The target is a DUF3850 domain-containing protein from Enterobacteriaceae: MEIHQLKIRSEFFHAVKIGRKKAEFRRNDRNFQVGDLICLWEIGADEKPTLKKLEACITHVTDLAEWAPGYVMLSLDLFKETECKEGDHDFAS

The starting binder is a nanobody, numbered sequentially along its chain: QLQLVESGGGLVQAGGSMRLSCAASRNIEYDEVGWHRQAPGKQRELVAKILRSLEPYADSVKGRFTISRDNTKNTVYLQMNSLKVEDTAVYYCAAYYFLTEEEYWGQGTQVTVSS

Modelled complex:
């Protein structure tokens, strides 16, 4: 159970916020696992933090070794006001 | 520079409750704050963290412990219910600010759960 704090540029922050972007392409330098929590901190054009953030749960980790060794695609569920839980019925059919 | 002071520890009977406080010398609204514990002869382990609305817990305390924050008092709390003898440890507060990558620790407070 971990919180991963990641930086994200404003244009991608906005896309995630409005639901157009639902995944993150990241180097797996932190052993990302399903059920881990993500805090995405918005970084402005001048690389200064805006102190705006989005909170999410990792719902799936796709290993990209065949295409981009060392990278993963993190599928995210944005629930700022709802704690992410492993085995949530919404994720199991 | 940040100073963290834990308080609220002591002796309690098994099944009892106790609330720990971690008072900070500055605003910690944007810090990742965690409670850790170290029992005699054991490695220090994470108990709970709080970052904004994220509040993950260790499996061993889930459902019994609650972390919370009062930003007006620059204080983070750990409410411990249904205490067990195995919860006996020194409890430490730690704060981490992602943008500066600085980590600070308190001195610790002893919690002793008797049967």
């Amino acid at each position: 159970m971990e919180i991963h704090q990641l930086k994200i540029r404003s244009e991608f922050f906005h896309a995630v916020k409005i639901g157009r972007k639902k995944a993150e392409f990241r180097r797996n330098d932190r052993n990302f696992q399903v059920g881990d929590l993500i805090c995405l901190w918005e970084i402005g054009a001048d690389e200064k933090p805006t102190l705006k953030k989005l909170e999410a749960c990792i719902t799936h980790v796709t290993d990209l070794a065949e295409w981009a060794p060392g990278y993963v695609m993190l599928s995210l569920d944005l629930f700022k006001e709802t704690e992410c839980k492993e085995g949530d019925h919404d994720f199991a059919s | 520079q940040l100073q963290l002071v834990e308080s609220g520890g002591g002796l309690v009977q098994a099944g009892g409750s106790m609330r720990l406080s971690c008072a900070a010398s500055r605003n910690i609204e944007y810090d990742e704050v965690g409670w850790h514990r170290q029992a005699p002869g054991k490695q220090r382990e994470l108990v709970a963290k709080i970052l904004r609305s994220l509040e993950p817990y260790a499996d061993s305390v889930k459902g019994r412990f609650t972390i919370s924050r009062d930003n007006t008092k620059n204080t983070v709390y750990l409410q411990m219910n249904s205490l067990k003898v195995e919860d006996t440890a020194v409890y430490y507060c730690a704060a981490y600010y992602f943008l500066t990558e600085e980590e600070y620790w308190g001195q610790g407070t002893q919690v002793t759960v008797s049967s």

All structures and binding effects described here are computed, and none comes from an experiment.

The first design makes the change Leu54Met in the binder's CDR2, where the leucine rests against target Ile3, Leu37 and Glu55. It is predicted to be neutral, so the starting sequence remains the current lead. Methionine keeps the same neighbours, but the binder shifts, trading contacts with target Trp41 and Glu55 for others with Cys84, Lys85 and His89. One flexible hydrophobic side chain can apparently stand in for another here.

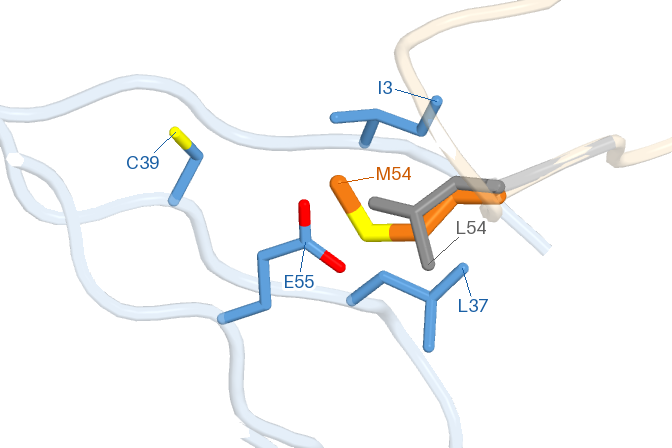
Leu54Met beside target Ile3, Leu37, Cys39 and Glu55, with the earlier binder overlaid on the new pose, the old side chain gray, the new one orange and target residues blue. Each close-up shows one of several predicted models, with close polar atoms joined by dashes; some don't hold up in repeat predictions, and the text doesn't count them.

Tyr57Leu alters a CDR2 tyrosine that only grazes target Met1. The design underperforms the current lead in silico and is set aside. It cannot be placed reliably on the target, so its contacts are unknown, and the tyrosine's faint contact does not explain the loss.

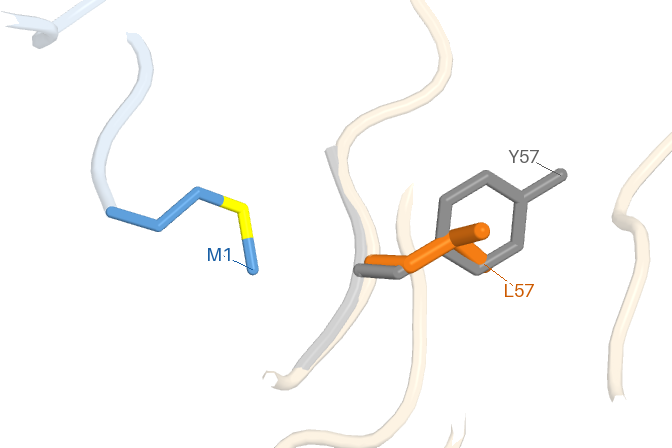
Tyr57Leu near target Met1, with the variant superimposed on the earlier pose.

In CDR3, Tyr97Asn replaces a tyrosine that just brushes target Leu51. This variant is a far poorer predicted binder and is dropped. Again there is no dependable model of the complex. So marginal a contact cannot account for the effect, though the ring might help hold CDR3 in shape.

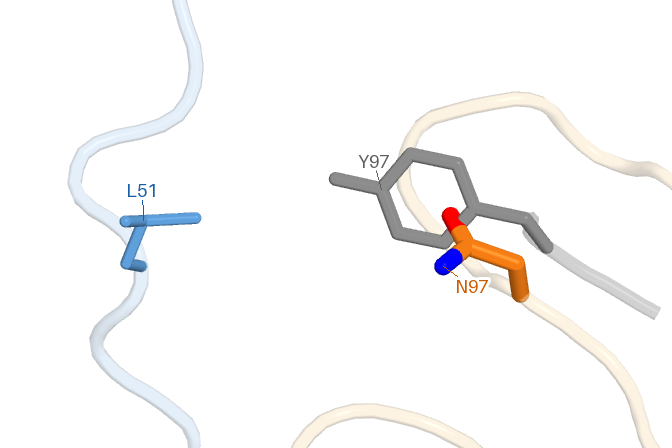
Tyr97Asn shown with target Leu51.

Tyr30His changes a CDR1 residue whose ring lies against target Trp41 and Leu51. The design is predicted to bind much more tightly and becomes the current lead. Histidine stays on Trp41 and forms a hydrogen bond to target Lys53, while the salt bridge from binder Lys49 to target Glu2 disappears. A smaller polar side chain may simply fit better beside Trp41, so the new hydrogen bond need not be the cause.

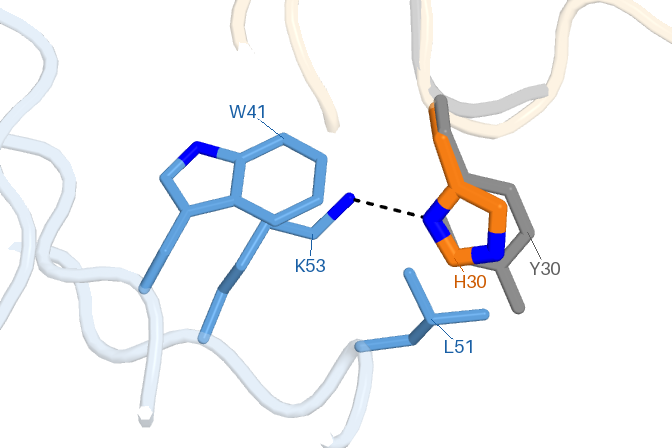
Tyr30His among target Trp41, Leu51 and Lys53.

Back in CDR2, Ser53Ile replaces a serine that hydrogen bonds to target Glu55 through both backbone and side chain. The change is predicted to destabilize the complex greatly and is not kept. Isoleucine retains the backbone bond and meets target Glu55, Phe79 and Lys80. Its binder neighbours gain contacts with Glu55, but binder Leu51 leaves target Gln5 and Cys39, and binder Leu54 leaves Ile3. Exchanging a small hydroxyl for a branched hydrocarbon probably costs both a hydrogen bond and the seating of the loop.

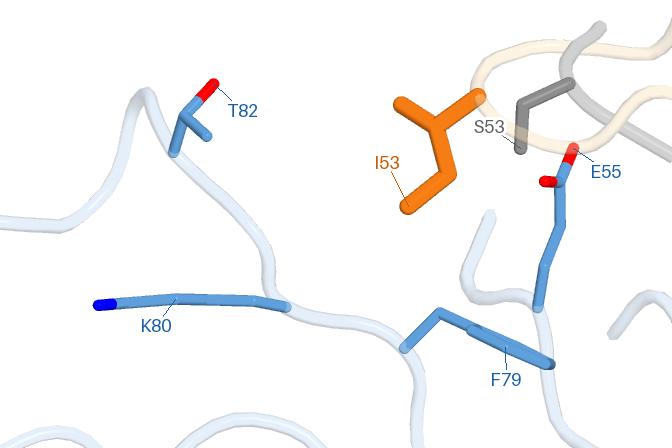
Ser53Ile with target Glu55, Phe79, Lys80 and Thr82.

Arg52Asn/Leu54Asp alters two CDR2 residues. The arginine lies along target Lys53 and Glu55 and bonds to the Lys53 backbone, while the leucine covers target Ile3, Leu37, Glu55 and Phe79. In silico, the pair heavily underperforms the current lead. No trustworthy pose emerges. Aspartate would plausibly be uncomfortable on a hydrophobic patch beside a glutamate, but its effect cannot be separated from that of the asparagine.

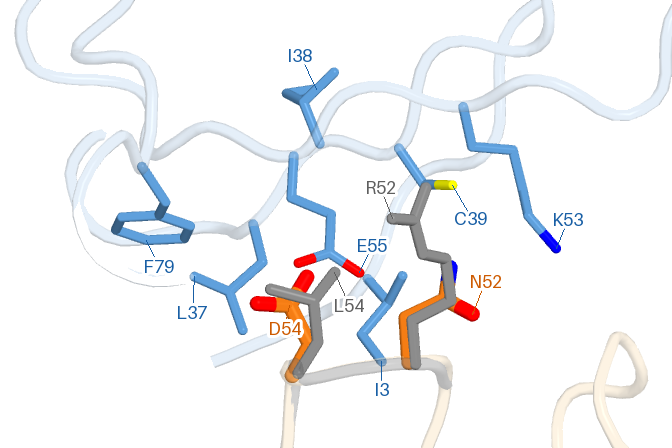
Arg52Asn/Leu54Asp overlaid on the earlier pose, near target Ile3, Leu37, Lys53, Glu55 and Phe79.

Leu99Phe enlarges a CDR3 side chain that contacts target Trp41 and Pro49. It is predicted to be strongly beneficial, and Phe99 joins His30 in the current lead. The ring keeps both partners and also reaches target Lys7. Elsewhere, binder Arg52 exchanges its contact with target Glu55 for one with Trp41, and binder His30 loses its hydrogen bond to Lys53. The likely gain is that a broad aromatic face covers this surface more fully than leucine can.

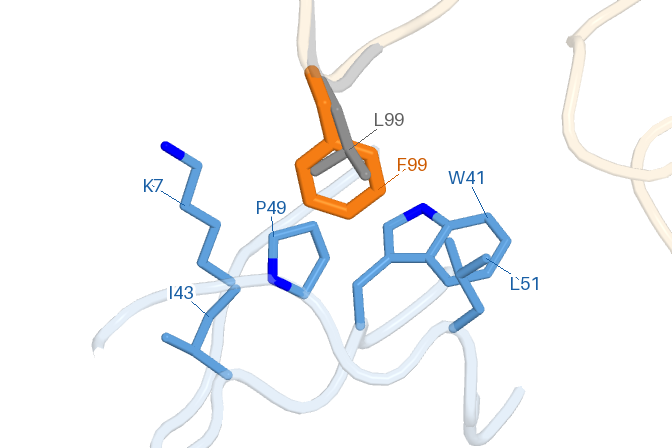
Leu99Phe amid target Lys7, Trp41, Ile43, Pro49 and Leu51.

Phe98Ile/Phe99Tyr changes adjacent CDR3 rings, the first lying over target Gln5, Leu6, Lys7 and Trp41, the second over Lys7, Trp41 and Pro49. The design is predicted to bind far more weakly, so both phenylalanines stay. In a shifted pose, Ile98 loses Leu6, while Tyr99 leaves Lys7 and bonds to the backbone of target Glu42 and Leu51. Binder Glu101 also gains a salt bridge to Lys7. These polar additions seem not to repay the disturbed packing, although either change could be responsible.

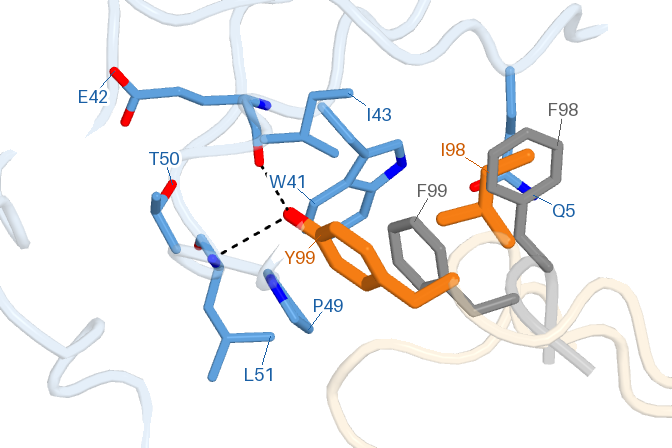
Phe98Ile/Phe99Tyr with target Gln5, Trp41, Glu42, Ile43, Pro49 and Leu51.

Arg52Phe/Pro56Val returns to CDR2. The arginine touches target Trp41 and Lys53, bringing two positive charges close together, and the proline sits on target Met1, Ile3 and Leu37. This design is a better predicted binder, and both changes enter the current lead. Phe52 contacts target Cys39, Trp41 and Lys53, and Val56 contacts Met1, Glu2 and Ile3. Binder Lys49 regains its salt bridge to Glu2, and binder Leu54 reaches Cys39. Relief of charge repulsion and closer packing may both contribute, but neither change is tested alone.

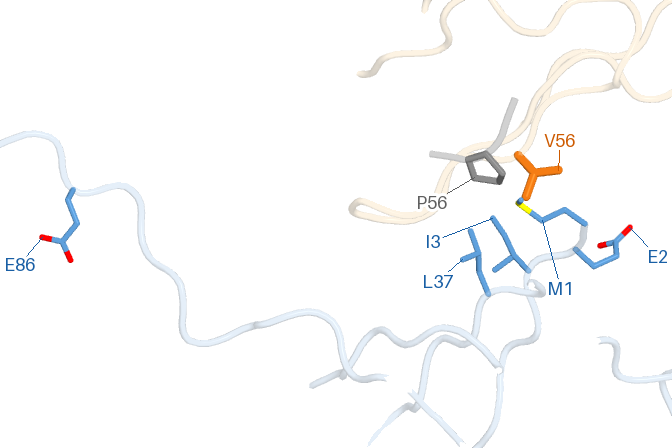
Pro56Val beside target Met1, Glu2, Ile3 and Leu37.

Glu32Leu/Phe98Arg replaces a CDR1 glutamate that hydrogen bonds to target Gln5, along with the CDR3 ring covering target Gln5, Leu6, Lys7 and Trp41. The combination is predicted to be highly deleterious and is discarded. Leu32 only skims target Ile3 and Gln5, Arg98 holds on to Trp41 alone, and binder Lys49 slips off Ile3. The lost hydrogen bond, the lost aromatic packing or both could lie behind the result.

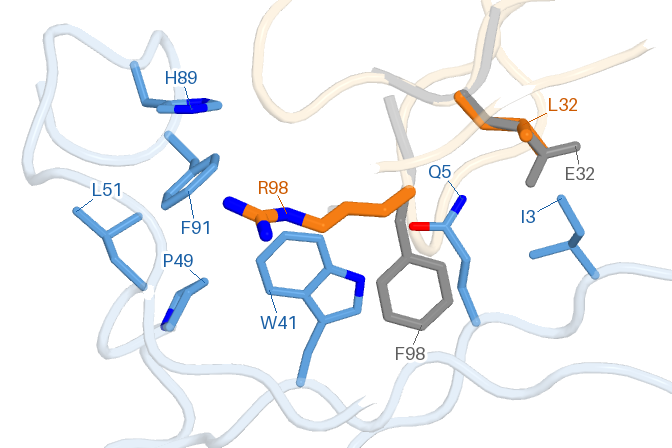
Glu32Leu/Phe98Arg near target Ile3, Gln5 and Trp41, with the earlier binder overlaid on the new pose.

The next design carries Glu32Leu alone, replacing the same hydrogen bond partner of target Gln5. It performs on a par with the current lead in silico, and the glutamate is retained. Leucine again makes only glancing contact with target Ile3 and Gln5. The hydrogen bond therefore looks dispensable, which points to Phe98Arg as the main source of damage in the preceding pair.

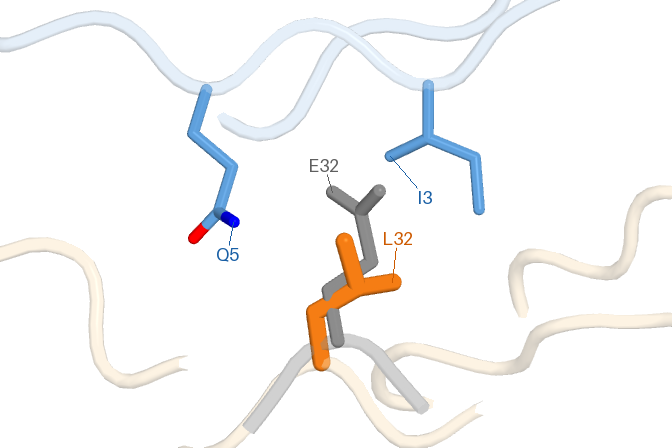
Glu32Leu next to target Ile3 and Gln5.

Leu51Gln/Phe98Arg pairs the same replacement of the ring over target Gln5, Leu6, Lys7 and Trp41 with a change at binder Leu51, which nestles against target Ile3, Gln5 and Cys39. The result is a much poorer predicted binder and is not carried forward. Gln51 preserves the leucine's contacts and adds a hydrogen bond to Gln5. Arg98 bonds to the Gln5 backbone, but loses Leu6 and sits near the positive charges of target Lys7 and Arg30. Loss of the ring is a likely cost in both Arg98 designs, perhaps compounded here by repulsion or by the glutamine.

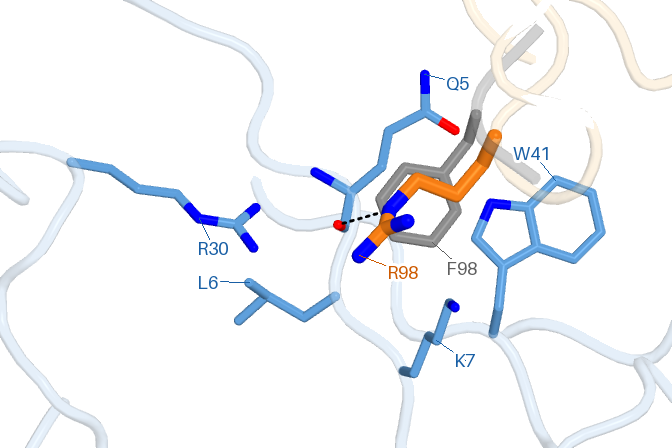
Phe98Arg among target Gln5, Leu6, Lys7, Arg30 and Trp41.

Phe99Trp puts a larger ring at the CDR3 position facing target Lys7, Trp41, Ile43 and Pro49. Its predicted effect is neutral, and the current lead keeps phenylalanine. Tryptophan touches the same residues, suggesting that this site has room for a bigger aromatic group but little extra to offer it.

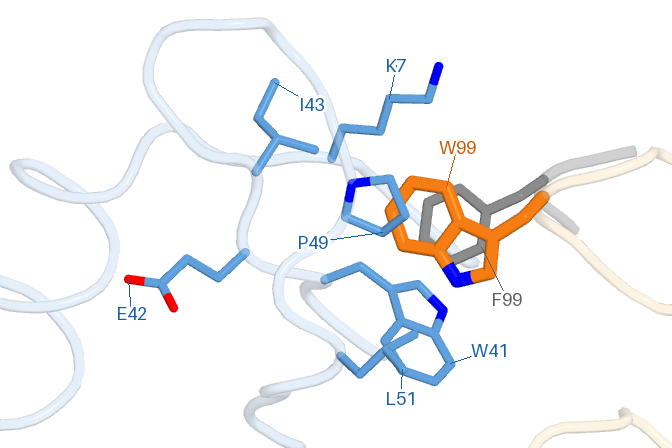
Phe99Trp against target Lys7, Trp41, Ile43 and Pro49.

Leu51Thr/Leu54Lys replaces both CDR2 leucines. Binder Leu51 contacts target Ile3, Gln5 and Cys39, while binder Leu54 spans target Ile3, Leu37, Cys39, Glu55 and Phe79. Together the changes are predicted to destabilize the complex severely, and neither is adopted. Threonine reaches only Ile3, lysine keeps only Leu37 and Phe79, and binder Val56 loses target Glu2. A short polar residue and a charged one probably make a poor cover for this largely hydrophobic surface.

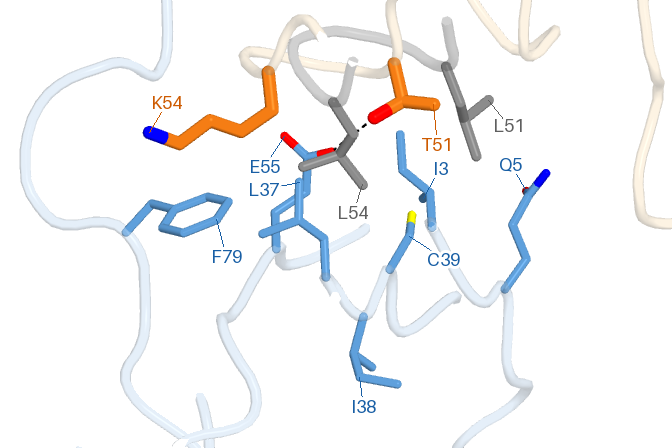
Leu51Thr/Leu54Lys with target Ile3, Gln5, Leu37, Cys39, Glu55 and Phe79.

Leu54Ile/Phe98Asn involves two loops, changing the leucine on the target patch around Leu37 and Cys39 and the ring on target Gln5, Leu6, Lys7 and Trp41. It underperforms the current lead by a wide margin in silico. Isoleucine keeps all of the leucine's partners except Cys39, whereas asparagine retains only Gln5. The contacts suggest that position 98 bears more of the cost, though the isoleucine is never tested separately.

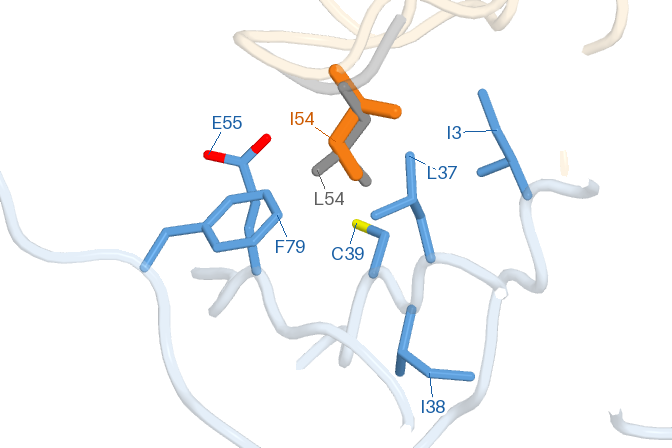
Leu54Ile beside target Ile3, Leu37, Cys39, Glu55 and Phe79.

Phe52Gln exchanges the CDR2 ring on target Cys39, Trp41 and Lys53 for an uncharged amide. The design is predicted to bind about as tightly as the current lead, which stays in place. Glutamine gives up Cys39 but remains against Trp41 and Lys53, forming a hydrogen bond to the lysine. That bond may offset the lost packing, and an aromatic ring does not appear essential here.

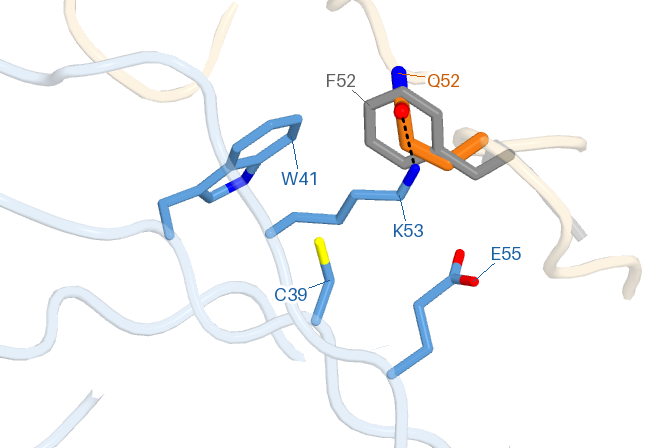
Phe52Gln near target Cys39, Trp41, Lys53 and Glu55.

His30Asn shortens the CDR1 residue that now touches target Trp41 and Leu51. The change is predicted to be neutral, so histidine remains. Asparagine contacts only Trp41. Its equal showing fits the idea that this position suits a compact polar side chain and depends little on reaching target Leu51.

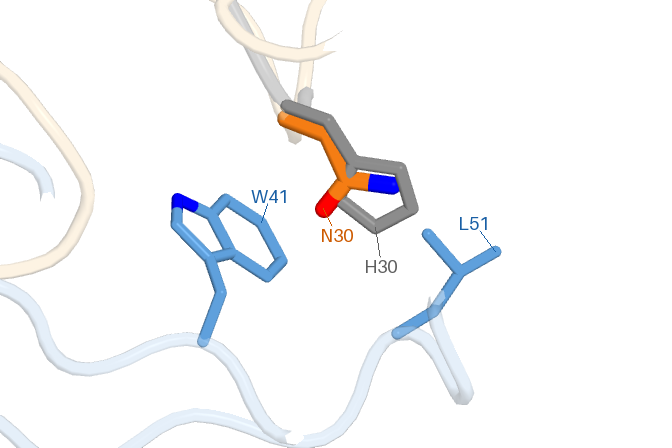
His30Asn alongside target Trp41 and Leu51.

Leu51Ser/Phe99Val shrinks the CDR2 leucine on target Ile3, Gln5 and Cys39 and the CDR3 ring on target Lys7, Trp41, Ile43 and Pro49. This design is predicted to bind much more weakly and is set aside. Serine touches Ile3 and hydrogen bonds to Gln5, while valine keeps just Trp41 and Pro49. Binder His30 also comes away from target Trp41 and Leu51, and binder Leu54 from Cys39. Removing bulk at both sites seems to loosen packing beyond the changed residues.

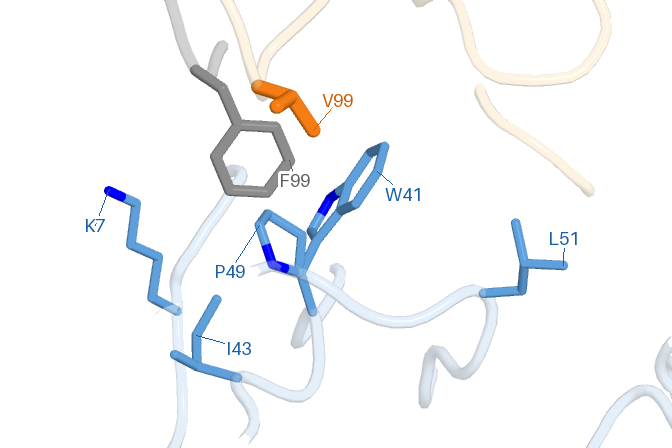
Phe99Val with target Lys7, Trp41, Ile43 and Pro49.

Phe52Asp/Leu54Arg places charges where CDR2 has a ring against target Cys39, Trp41 and Lys53 and a leucine against target Ile3, Leu37, Cys39, Glu55 and Phe79. The pair is predicted to be strongly deleterious and is not kept. Asp52 forms a salt bridge with Lys53 but lies near the like charge of Glu55, which itself pairs with Arg54. Both new residues miss Cys39, contacts with Trp41 and Ile3 are lost, and binder Ser53 no longer bonds to Glu55. Charged groups pay to shed water, and these salt bridges probably cannot cover that cost as well as the lost contacts.

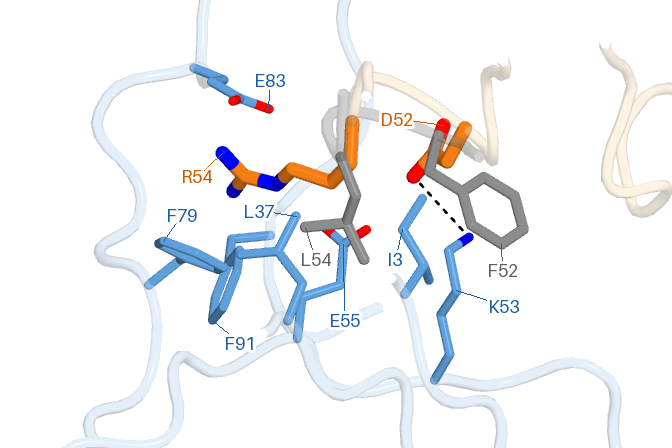
Phe52Asp/Leu54Arg among target Ile3, Leu37, Lys53, Glu55 and Phe79.

The best design overall carries Tyr30His/Arg52Phe/Pro56Val/Leu99Phe, has a confidently modelled interface and is a far better predicted binder than the starting nanobody: QLQLVESGGGLVQAGGSMRLSCAASRNIEHDEVGWHRQAPGKQRELVAKILFSLEVYADSVKGRFTISRDNTKNTVYLQMNSLKVEDTAVYYCAAYYFFTEEEYWGQGTQVTVSS

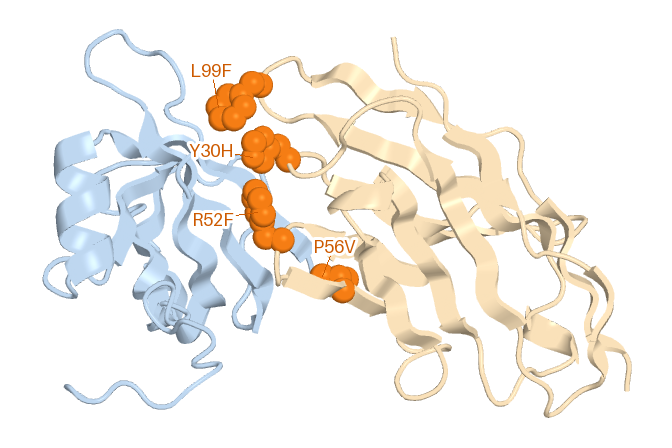
The whole final complex, with the target pale blue, the binder pale orange and the side chains that differ from the start as orange spheres.

For this target, the predictions favor hydrophobic coverage of the strands bearing Ile3, Leu37, Cys39 and Trp41, supplied mainly by CDR2 and CDR3. In CDR3 they favor phenylalanine at binder position 98, over target Gln5, Leu6, Lys7 and Trp41, and phenylalanine or tryptophan at 99, against Trp41 and Pro49. In CDR2 they favor leucine at binder position 51 and leucine or a similar residue such as methionine at 54, with a small serine at 53 bonding to target Glu55. The evidence for positions 51 and 98, and much of that for 54, comes from paired changes.

Around this core, the preferred binder has a compact polar histidine or asparagine at 30 and an uncharged phenylalanine or glutamine at 52, accompanied by valine at 56. Position 32 accepts glutamate or leucine, and binder Tyr57 and Tyr97 are best retained despite their slight contact with the target. The predictions argue against shrinking the CDR3 rings, putting a bulky branched residue at 53, or placing charges at 54 or 98. In these models, added hydrogen bonds and salt bridges do not rescue a design that gives up the central hydrophobic packing.